The target was holo-[acyl-carrier-protein] synthase from Ehrlichia chaffeensis.

Target sequence: MILGIGTDIVYVPRISNLWKKFGTKFLKRVFSEKEIEDSKKYTNFDAQVRHFAKRFAAKEAYVKAVGTGFGKSIKMPDIIVSNNLHGKPQITINNSNIKYKIELSISDEKDYAIAFVVLYTEL

Starting minibinder: QLSSFLFSEDARTAYDFFLILLRQIEDDDDDDAISSQFDSDDLDAIYAVAKALGFKRAVKRVERILKKR

Folding the sequences together gives this model.
């Protein structure tokens, strides 16, 4: 049973501008330590920016899928985007005992990253 | 010149980050949690921008947190 759906589109240069201006202060406010560490596999700044833009879109899509349905807001760094063993993007939630499953899809083209999140139960 | 600066990419980026921070403050109603996450320089900057732009709830809350320190 589908509990929620969310999507978000991020203009990639927005993330570049935030990072250039505010540095690690911006990154730590939005991204988990794992996501920041994962970005270091890229040596190209544009690839690192796209890494962060995709994850920003995924976090926003997740927040939209949840809405206000379960009370307390979740902090952006606690929405952790990673890749599973097959390279598929996934979301895990730090310090939360959620009772639903999360599916995530991410795509990017030119200056945009898009993420789509479905929250569901296996009932 | 001021209006030109306010519509610059630099000013829009600064405003974008201010809104990210404000959302984090507004999303957590625990003043002690906010106080632990933001140093005084950050709270002073947020206060100044919130006051200049008329975000009255944010001004009152940050003022309360800063007074407890």
């Amino acid at each position: 049973m589908i509990l929620g759906i969310g999507t978000d589109i991020v203009y990639v240069p927005r993330i570049s501008n935030l990072w250039k201006k505010f540095g690690t202060k911006f990154l730590k406010r939005v991204f988990s330590e794992k996501e920041i560490e994962d970005s270091k596999k890229y040596t190209n700044f544009d690839a690192q920016v796209r890494h962060f833009a995709k994850r920003f879109a995924a976090k926003e899509a997740y927040v939209k899928a949840v809405g206000t349905g379960f009370g307390k807001s979740i902090k952006m760094p606690d929405i952790i985007v990673s890749n599973n063993l097959h390279g598929k993007p996934q979301i895990t939630i730090n310090n939360s005992n959620i009772k639903y499953k999360i599916e995530l899809s991410i795509s990017d083209e030119k200056d945009y990253a898009i993420a789509f999140v479905v929250l569901y139960t296996e009932l | 010149q001021l209006s030109s600066f306010l519509f610059s990419e630099d000013a829009r980026t600064a405003y974008d980050f201010f809104l990210i921070l404000l959302r984090q403050i507004e999303d957590d109603d625990d003043d002690d949690a906010i106080s632990s996450q933001f140093d005084s320089d950050d709270l002073d900057a947020i206060y100044a921008v919130a006051k200049a732009l008329g975000f009255k709830r944010a001004v009152k809350r940050v003022e309360r947190i800063l007074k407890k320190r």

Nothing was measured in a lab: the structures and the effects of mutations were all computed predictions.

We began with Q24E. The binder's Gln24, in helix 1, lay against the target's Arg29 and hydrogen-bonded to its backbone. The mutant outperformed the start in silico and became the current lead. Glu24 formed a salt bridge with Arg29, touched the target's Lys75 and hydrogen-bonded to the backbone of its Met76. A negative charge probably suited these basic neighbours.

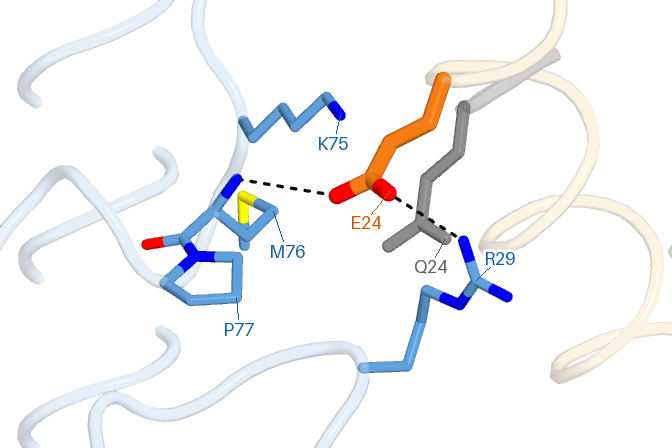
Q24E beside target Arg29, Lys75 and Met76, with the old side chain gray, the new one orange and target residues blue. Dashes in these pictures mark polar contacts in a single prediction; some don't hold up in repeat predictions, and the text doesn't count them.

Next came E9D and D10S in helix 1, where Glu9 had hydrogen-bonded to the target's Asn17 and Asp10 had formed a salt bridge with its Lys21. This pair slightly underperformed the current lead and was dropped. The shorter Asp9 made no lasting contact, and Ser10 offered Lys21 a hydrogen bond without the charge. Either loss could have been responsible.

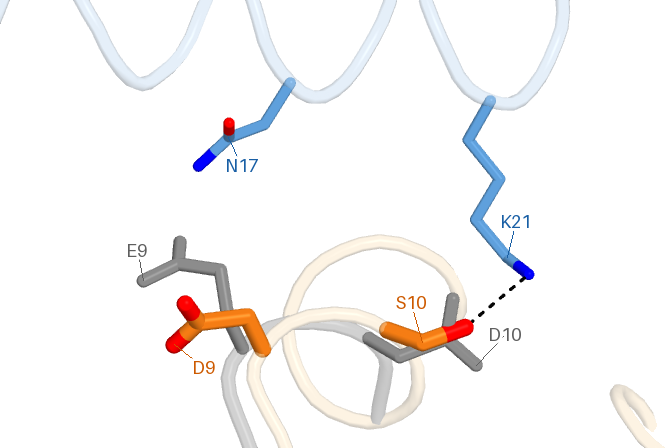
E9D and D10S with target Asn17 and Lys21.

A33S added a hydroxyl to a helix 2 residue that had no stable contact with the target. The mutant underperformed by a wide margin and was discarded. Ser33 found no partner either, while elsewhere contacts shifted, with binder Ile20 leaving target Phe56 for Val30. Nothing at the mutated site explained so large a drop.

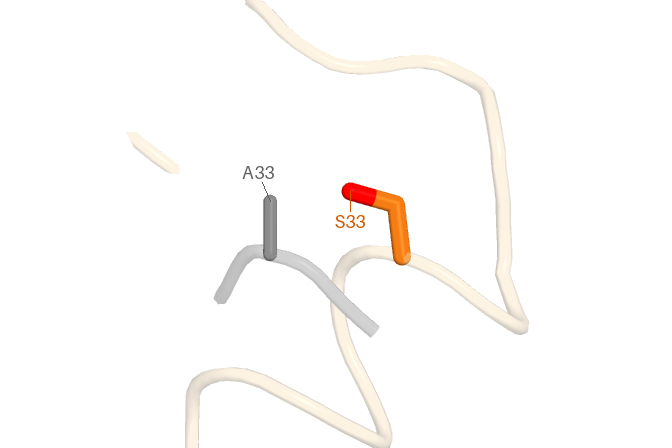
A33S, with the old binder laid onto the new pose and no target residue close enough to draw.

Another mutant combined E9D, L21A and S40T. In helix 1, Glu9 had touched target Asn17 and Leu21 target Arg29, while Ser40 in helix 3 had no partner. It performed on a par with the current lead, which stayed. Asp9 lost Asn17, Ala21 only grazed Arg29 and Thr40 remained unengaged. The tolerance of E9D here hinted that D10S had caused the earlier slip.

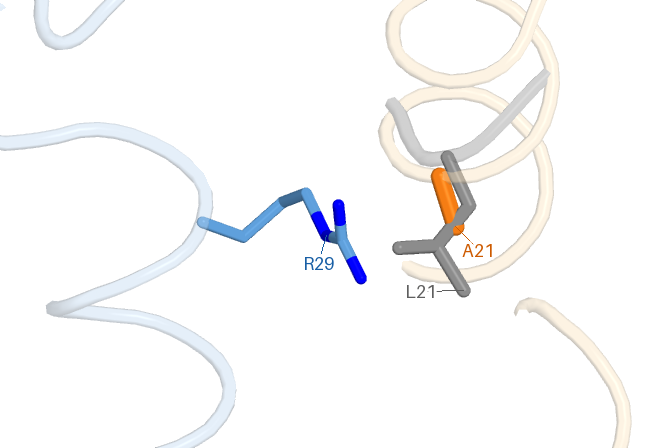
L21A beside target Arg29.

I25A, in the loop after helix 1, came with K60R and R61A in helix 4. None of the old residues had regularly touched the target. Together the mutations outperformed the current lead in silico, and all three were carried forward. The new residues made no regular contact either, so the interface did not explain the gain, and no single mutation could be credited.

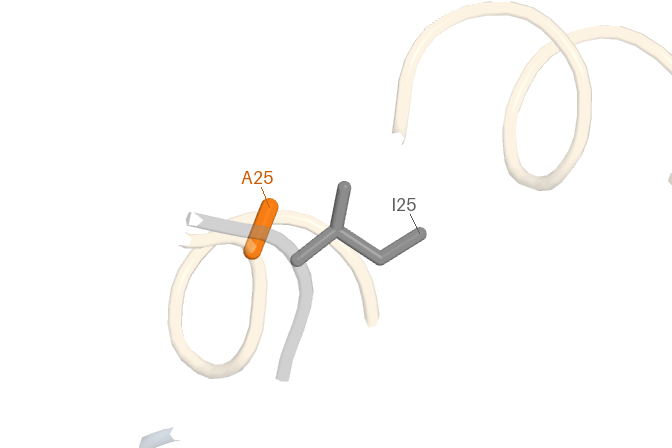
I25A, with no target residue near enough to show.

R23I replaced a helix 1 arginine that had formed a salt bridge with the target's Glu60 and leaned on its Phe70. The mutant probably underperformed, and the current lead stood. Ile23 kept Phe70 but could not pair with Glu60, and the binder's Glu24 lost its bridge to target Arg29. Hydrophobic contact may have been a poor substitute for those charge pairs.

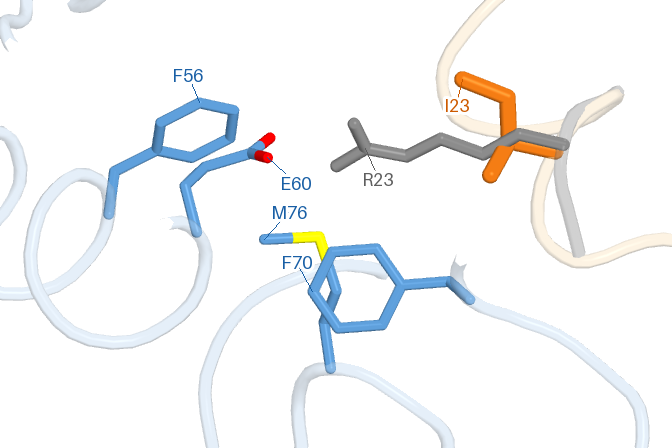
R23I among target Phe56, Glu60, Phe70 and Met76.

Then came T13I with D30E. Thr13 in helix 1 had nestled against target Asn17, Leu18 and Lys21, whereas Asp30 in helix 2 had no settled contact. The prediction hardly moved, and neither mutation was kept. Ile13 touched the same residues, and Glu30 formed salt bridges with target Arg29 and Lys75. Such bridges may add little when their attraction is offset by the cost of shedding water.

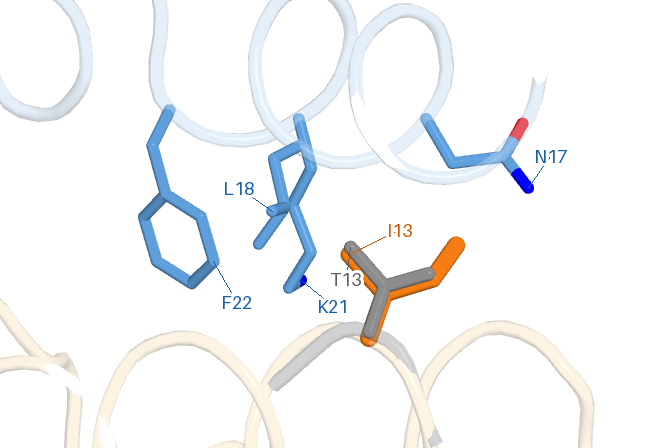
T13I against target Asn17, Leu18, Lys21 and Phe22.

L21Q and E24H both altered helix 1. Leu21 had rested on target Arg29, and Glu24 had paired with that arginine while contacting target Phe70, Lys75 and Met76. This mutant roughly matched the current lead without replacing it. Gln21 and His24 each hydrogen-bonded to Arg29, and His24 also bonded to Lys75 and Met76, perhaps making up for the lost salt bridge.

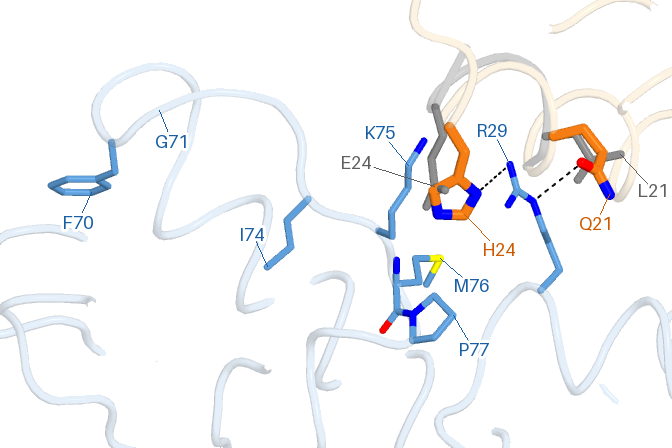
L21Q and E24H near target Arg29, Phe70, Lys75 and Met76.

A14I in helix 1 was paired with D42W in helix 3. Ala14 had just brushed target Lys21 and Phe22, and Asp42 had formed a salt bridge with that lysine. In silico, the mutant underperformed heavily and was set aside. Ile14 pressed on Lys21, and Trp42 on both Lys21 and Phe22, while binder Glu9, Asp10 and Asp16 lost packing contacts. Crowding, the missing charge or both may have unsettled helix 1.

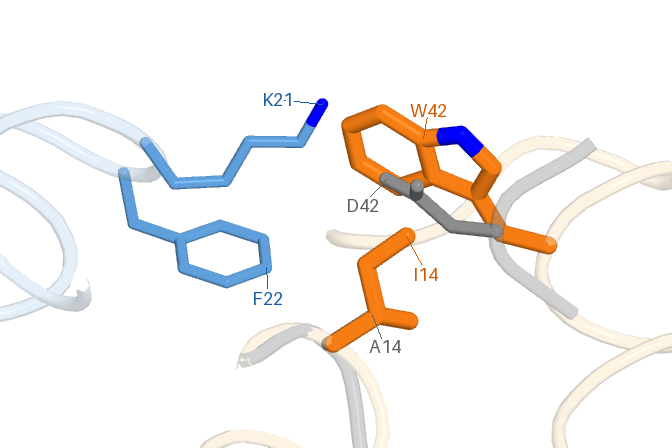
A14I and D42W beside target Lys21 and Phe22.

E24Q and A33S restored the original glutamine and revisited the helix 2 serine. Glu24 had bridged to target Arg29 and touched Phe70, Lys75 and Met76, while Ala33 had no partner. The combination slightly outperformed the current lead and took its place. Gln24 hydrogen-bonded to the backbones of Arg29 and Met76, and through its own backbone to Lys75, and Ser33 now hydrogen-bonded to Arg29. Since glutamate had earlier beaten glutamine, and A33S alone had fared badly, the effects seemed to depend on context. Perhaps releasing Arg29 from its salt bridge freed it for the serine.

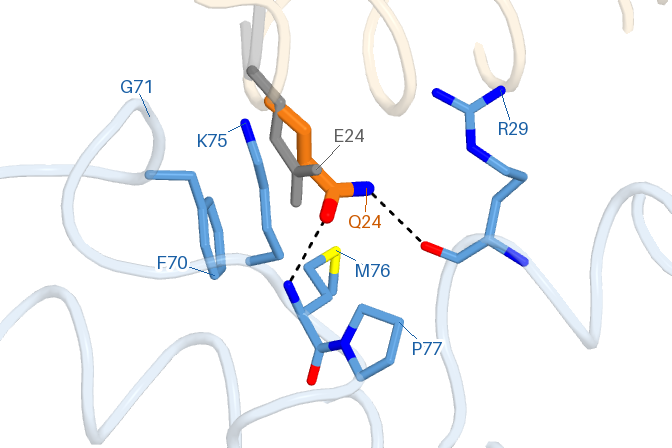
E24Q with target Arg29, Phe70, Lys75 and Met76.

E9S and R12K in helix 1 accompanied Q37D in helix 2. Glu9 had hydrogen-bonded to target Asn17, Arg12 had been unengaged, and Gln37 had skimmed target Phe22, Lys25 and Arg29. The result was essentially a tie, so the current lead remained. Asp37 gained a salt bridge with Arg29, Ser9 scarcely reached Asn17 and Lys12 stayed free. Small gains and losses may have cancelled.

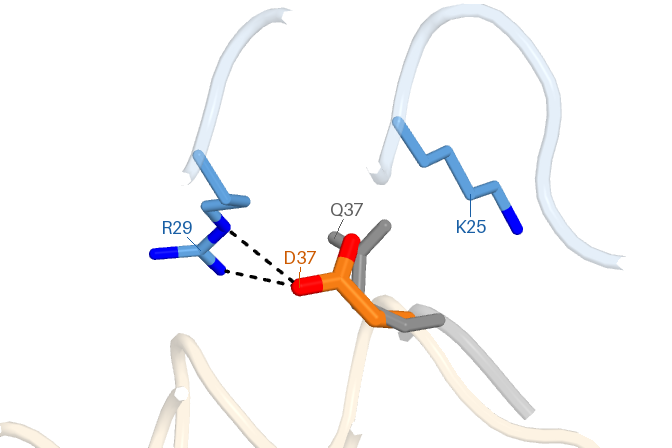
Q37D near target Lys25 and Arg29.

T13I and D30E returned, now with V62A in helix 4. Of the old residues, only Thr13 had consistently met the target, at Asn17, Leu18 and Lys21. The mutant came out level with the current lead and was not retained. Ile13 preserved those contacts, Glu30 paired with target Lys75 and Ala62 had no partner. Position 13 apparently did not need its hydroxyl.

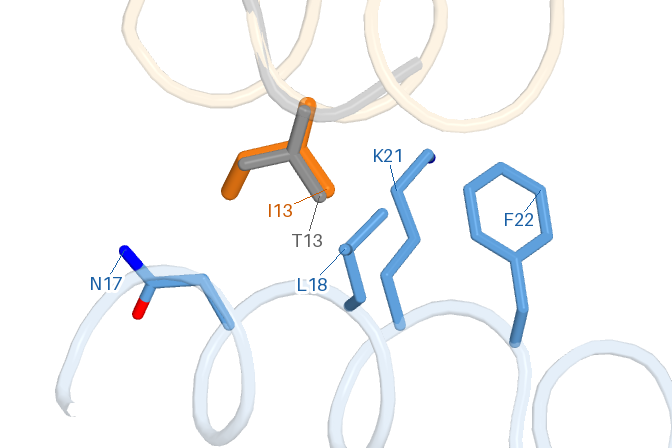
T13I surrounded by target Asn17, Leu18, Lys21 and Phe22.

I20V shortened a helix 1 side chain that had sat against target Leu18 and Phe56. Predicted performance was about the same, and isoleucine stayed. Val20 held Phe56 but lost Leu18, which the binder's Phe17 picked up, possibly compensating for the missing carbon.

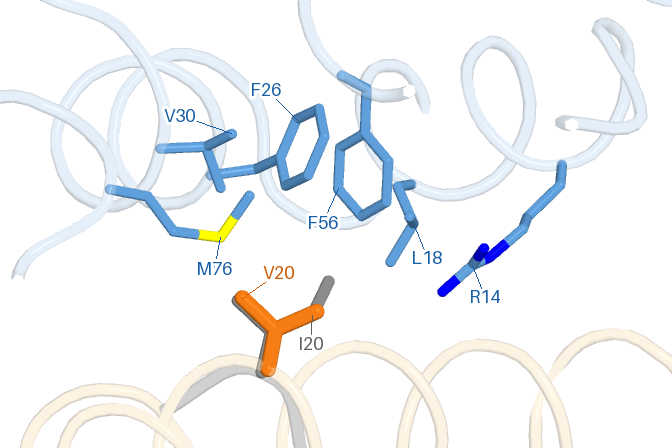
I20V among target Leu18, Phe26, Val30 and Phe56.

V49A trimmed a helix 3 residue with no persistent target contact. It neither outperformed nor underperformed the current lead and was left behind. Ala49 was likewise unengaged. Binder Asp27 and Asp29 gained salt bridges with target Lys72, to no evident benefit.

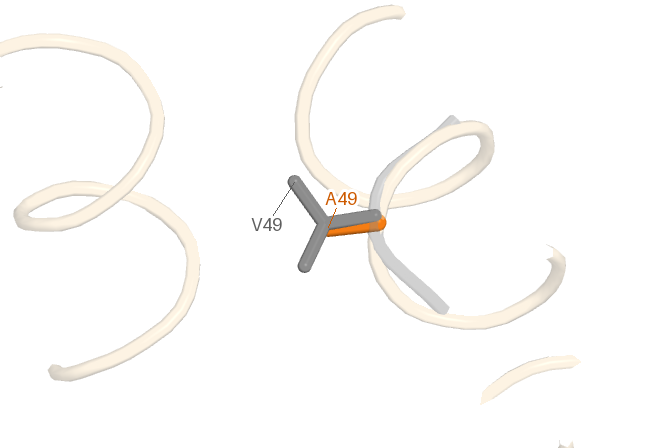
V49A, with no target residue within drawing distance.

L6G, in the loop before helix 1, joined R12K and Q37D. Leu6 and Arg12 had lacked partners, and Gln37 had lightly touched target Phe22, Lys25 and Arg29. The mutant ran about even with the current lead, which was kept. Gly6 and Lys12 stayed free, Asp37 again bridged to Arg29, and binder Glu9 lost target Asn17. Extra charge pairing at Arg29 seemed to offer little overall.

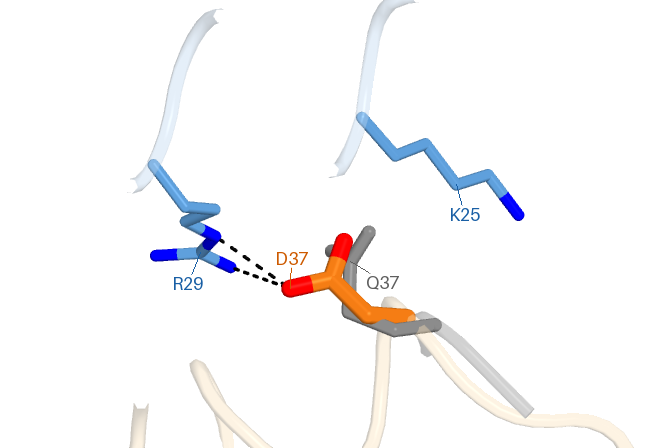
Q37D alongside target Lys25 and Arg29.

L21W, E26Y and D42M were tried together. Leu21 in helix 1 had touched target Arg29, Glu26 in the following loop had contacted target Lys72 and paired with Lys75, and Asp42 in helix 3 had paired with target Lys21. The mutant greatly underperformed in silico and went no further. Trp21 stayed on Arg29, Tyr26 lay along target Ser73 to Lys75, and Met42 met target Lys21 and Phe22. The replaced acids' salt bridges were gone, as was the one from binder Asp10 to Lys21. As with D42W, lost charge and added bulk were plausible causes, though no mutation was isolated.

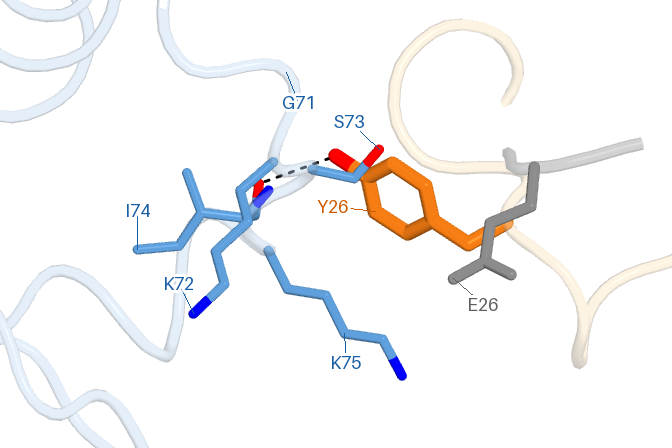
E26Y beside the target stretch from Gly71 to Lys75.

Q37E and F38I changed neighbours in helix 2 and the loop after it. Gln37 had grazed target Phe22, Lys25 and Arg29, and Phe38 had rested on Phe22. No appreciable difference emerged, so the current lead held. Glu37 lay against Lys25 and formed a salt bridge with Arg29, while Ile38 kept Phe22, suggesting that this contact did not require an aromatic ring on the binder.

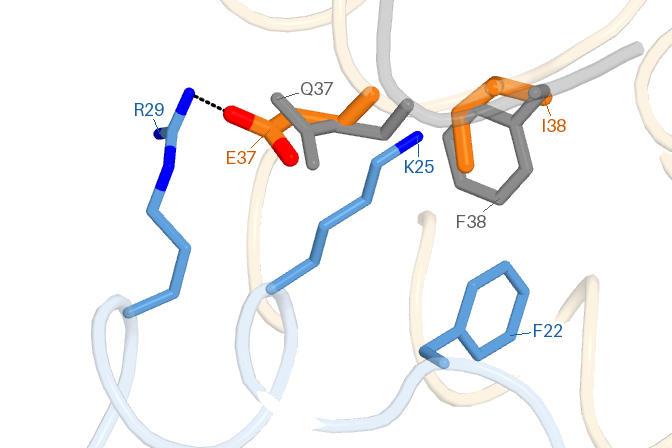
Q37E and F38I with target Phe22, Lys25 and Arg29.

Y47L in helix 3 and V59A in helix 4 replaced residues with no sustained target contact. The mutant performed much like the current lead and was not adopted. Neither new residue engaged the target, consistent with an undisturbed interface.

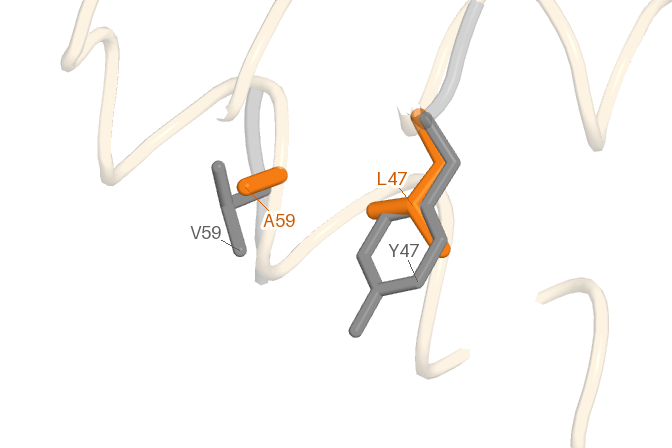
Y47L and V59A, with no target residue close enough to appear.

The best design overall was therefore the one produced by E24Q with A33S. It differed from the start by I25A, A33S, K60R and R61A, far outperformed it in silico, and had a confidently predicted interface.

Final sequence: QLSSFLFSEDARTAYDFFLILLRQAEDDDDDDSISSQFDSDDLDAIYAVAKALGFKRAVRAVERILKKR

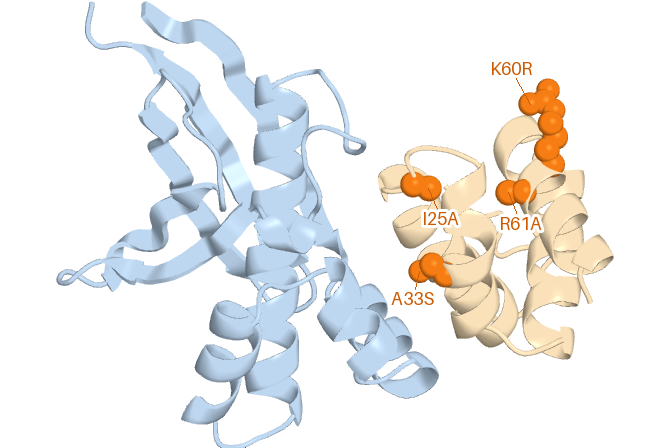
The final complex, with the target pale blue, the binder pale orange and side chains that differ from the start as orange spheres.

So what did this target want from a binder? The predictions favored an interface carried by helix 1, with a hydrophobic centre. There, binder Phe17 lay against target Phe22, Lys25, Phe26 and Arg29, and Ile20 against target Leu18 and Phe56. Phe17 was never varied, but position 20 accepted valine, position 13 took threonine or isoleucine, and loop position 38 took phenylalanine or isoleucine.

Around that centre, the predictions favored complementary charges: binder Asp10 and Asp42 for target Lys21, Asp16 for target Arg14, Glu26 for target Lys75, and probably Arg23 for target Glu60. Position 24 suited a polar side chain able to hydrogen-bond to the backbone of target Met76, with Gln24 plus Ser33 narrowly preferred.

The changes to avoid were those that traded Asp42 for a large hydrophobic residue while adding bulk elsewhere, and more tentatively those that removed the charge at position 10 or 23. Mutants with extra salt bridges from positions 30 or 37 brought no predicted gain. Residues without direct contacts could still matter, as the shared gain from I25A, K60R and R61A and the drop from A33S alone showed, so each needed judging in the design that carried it.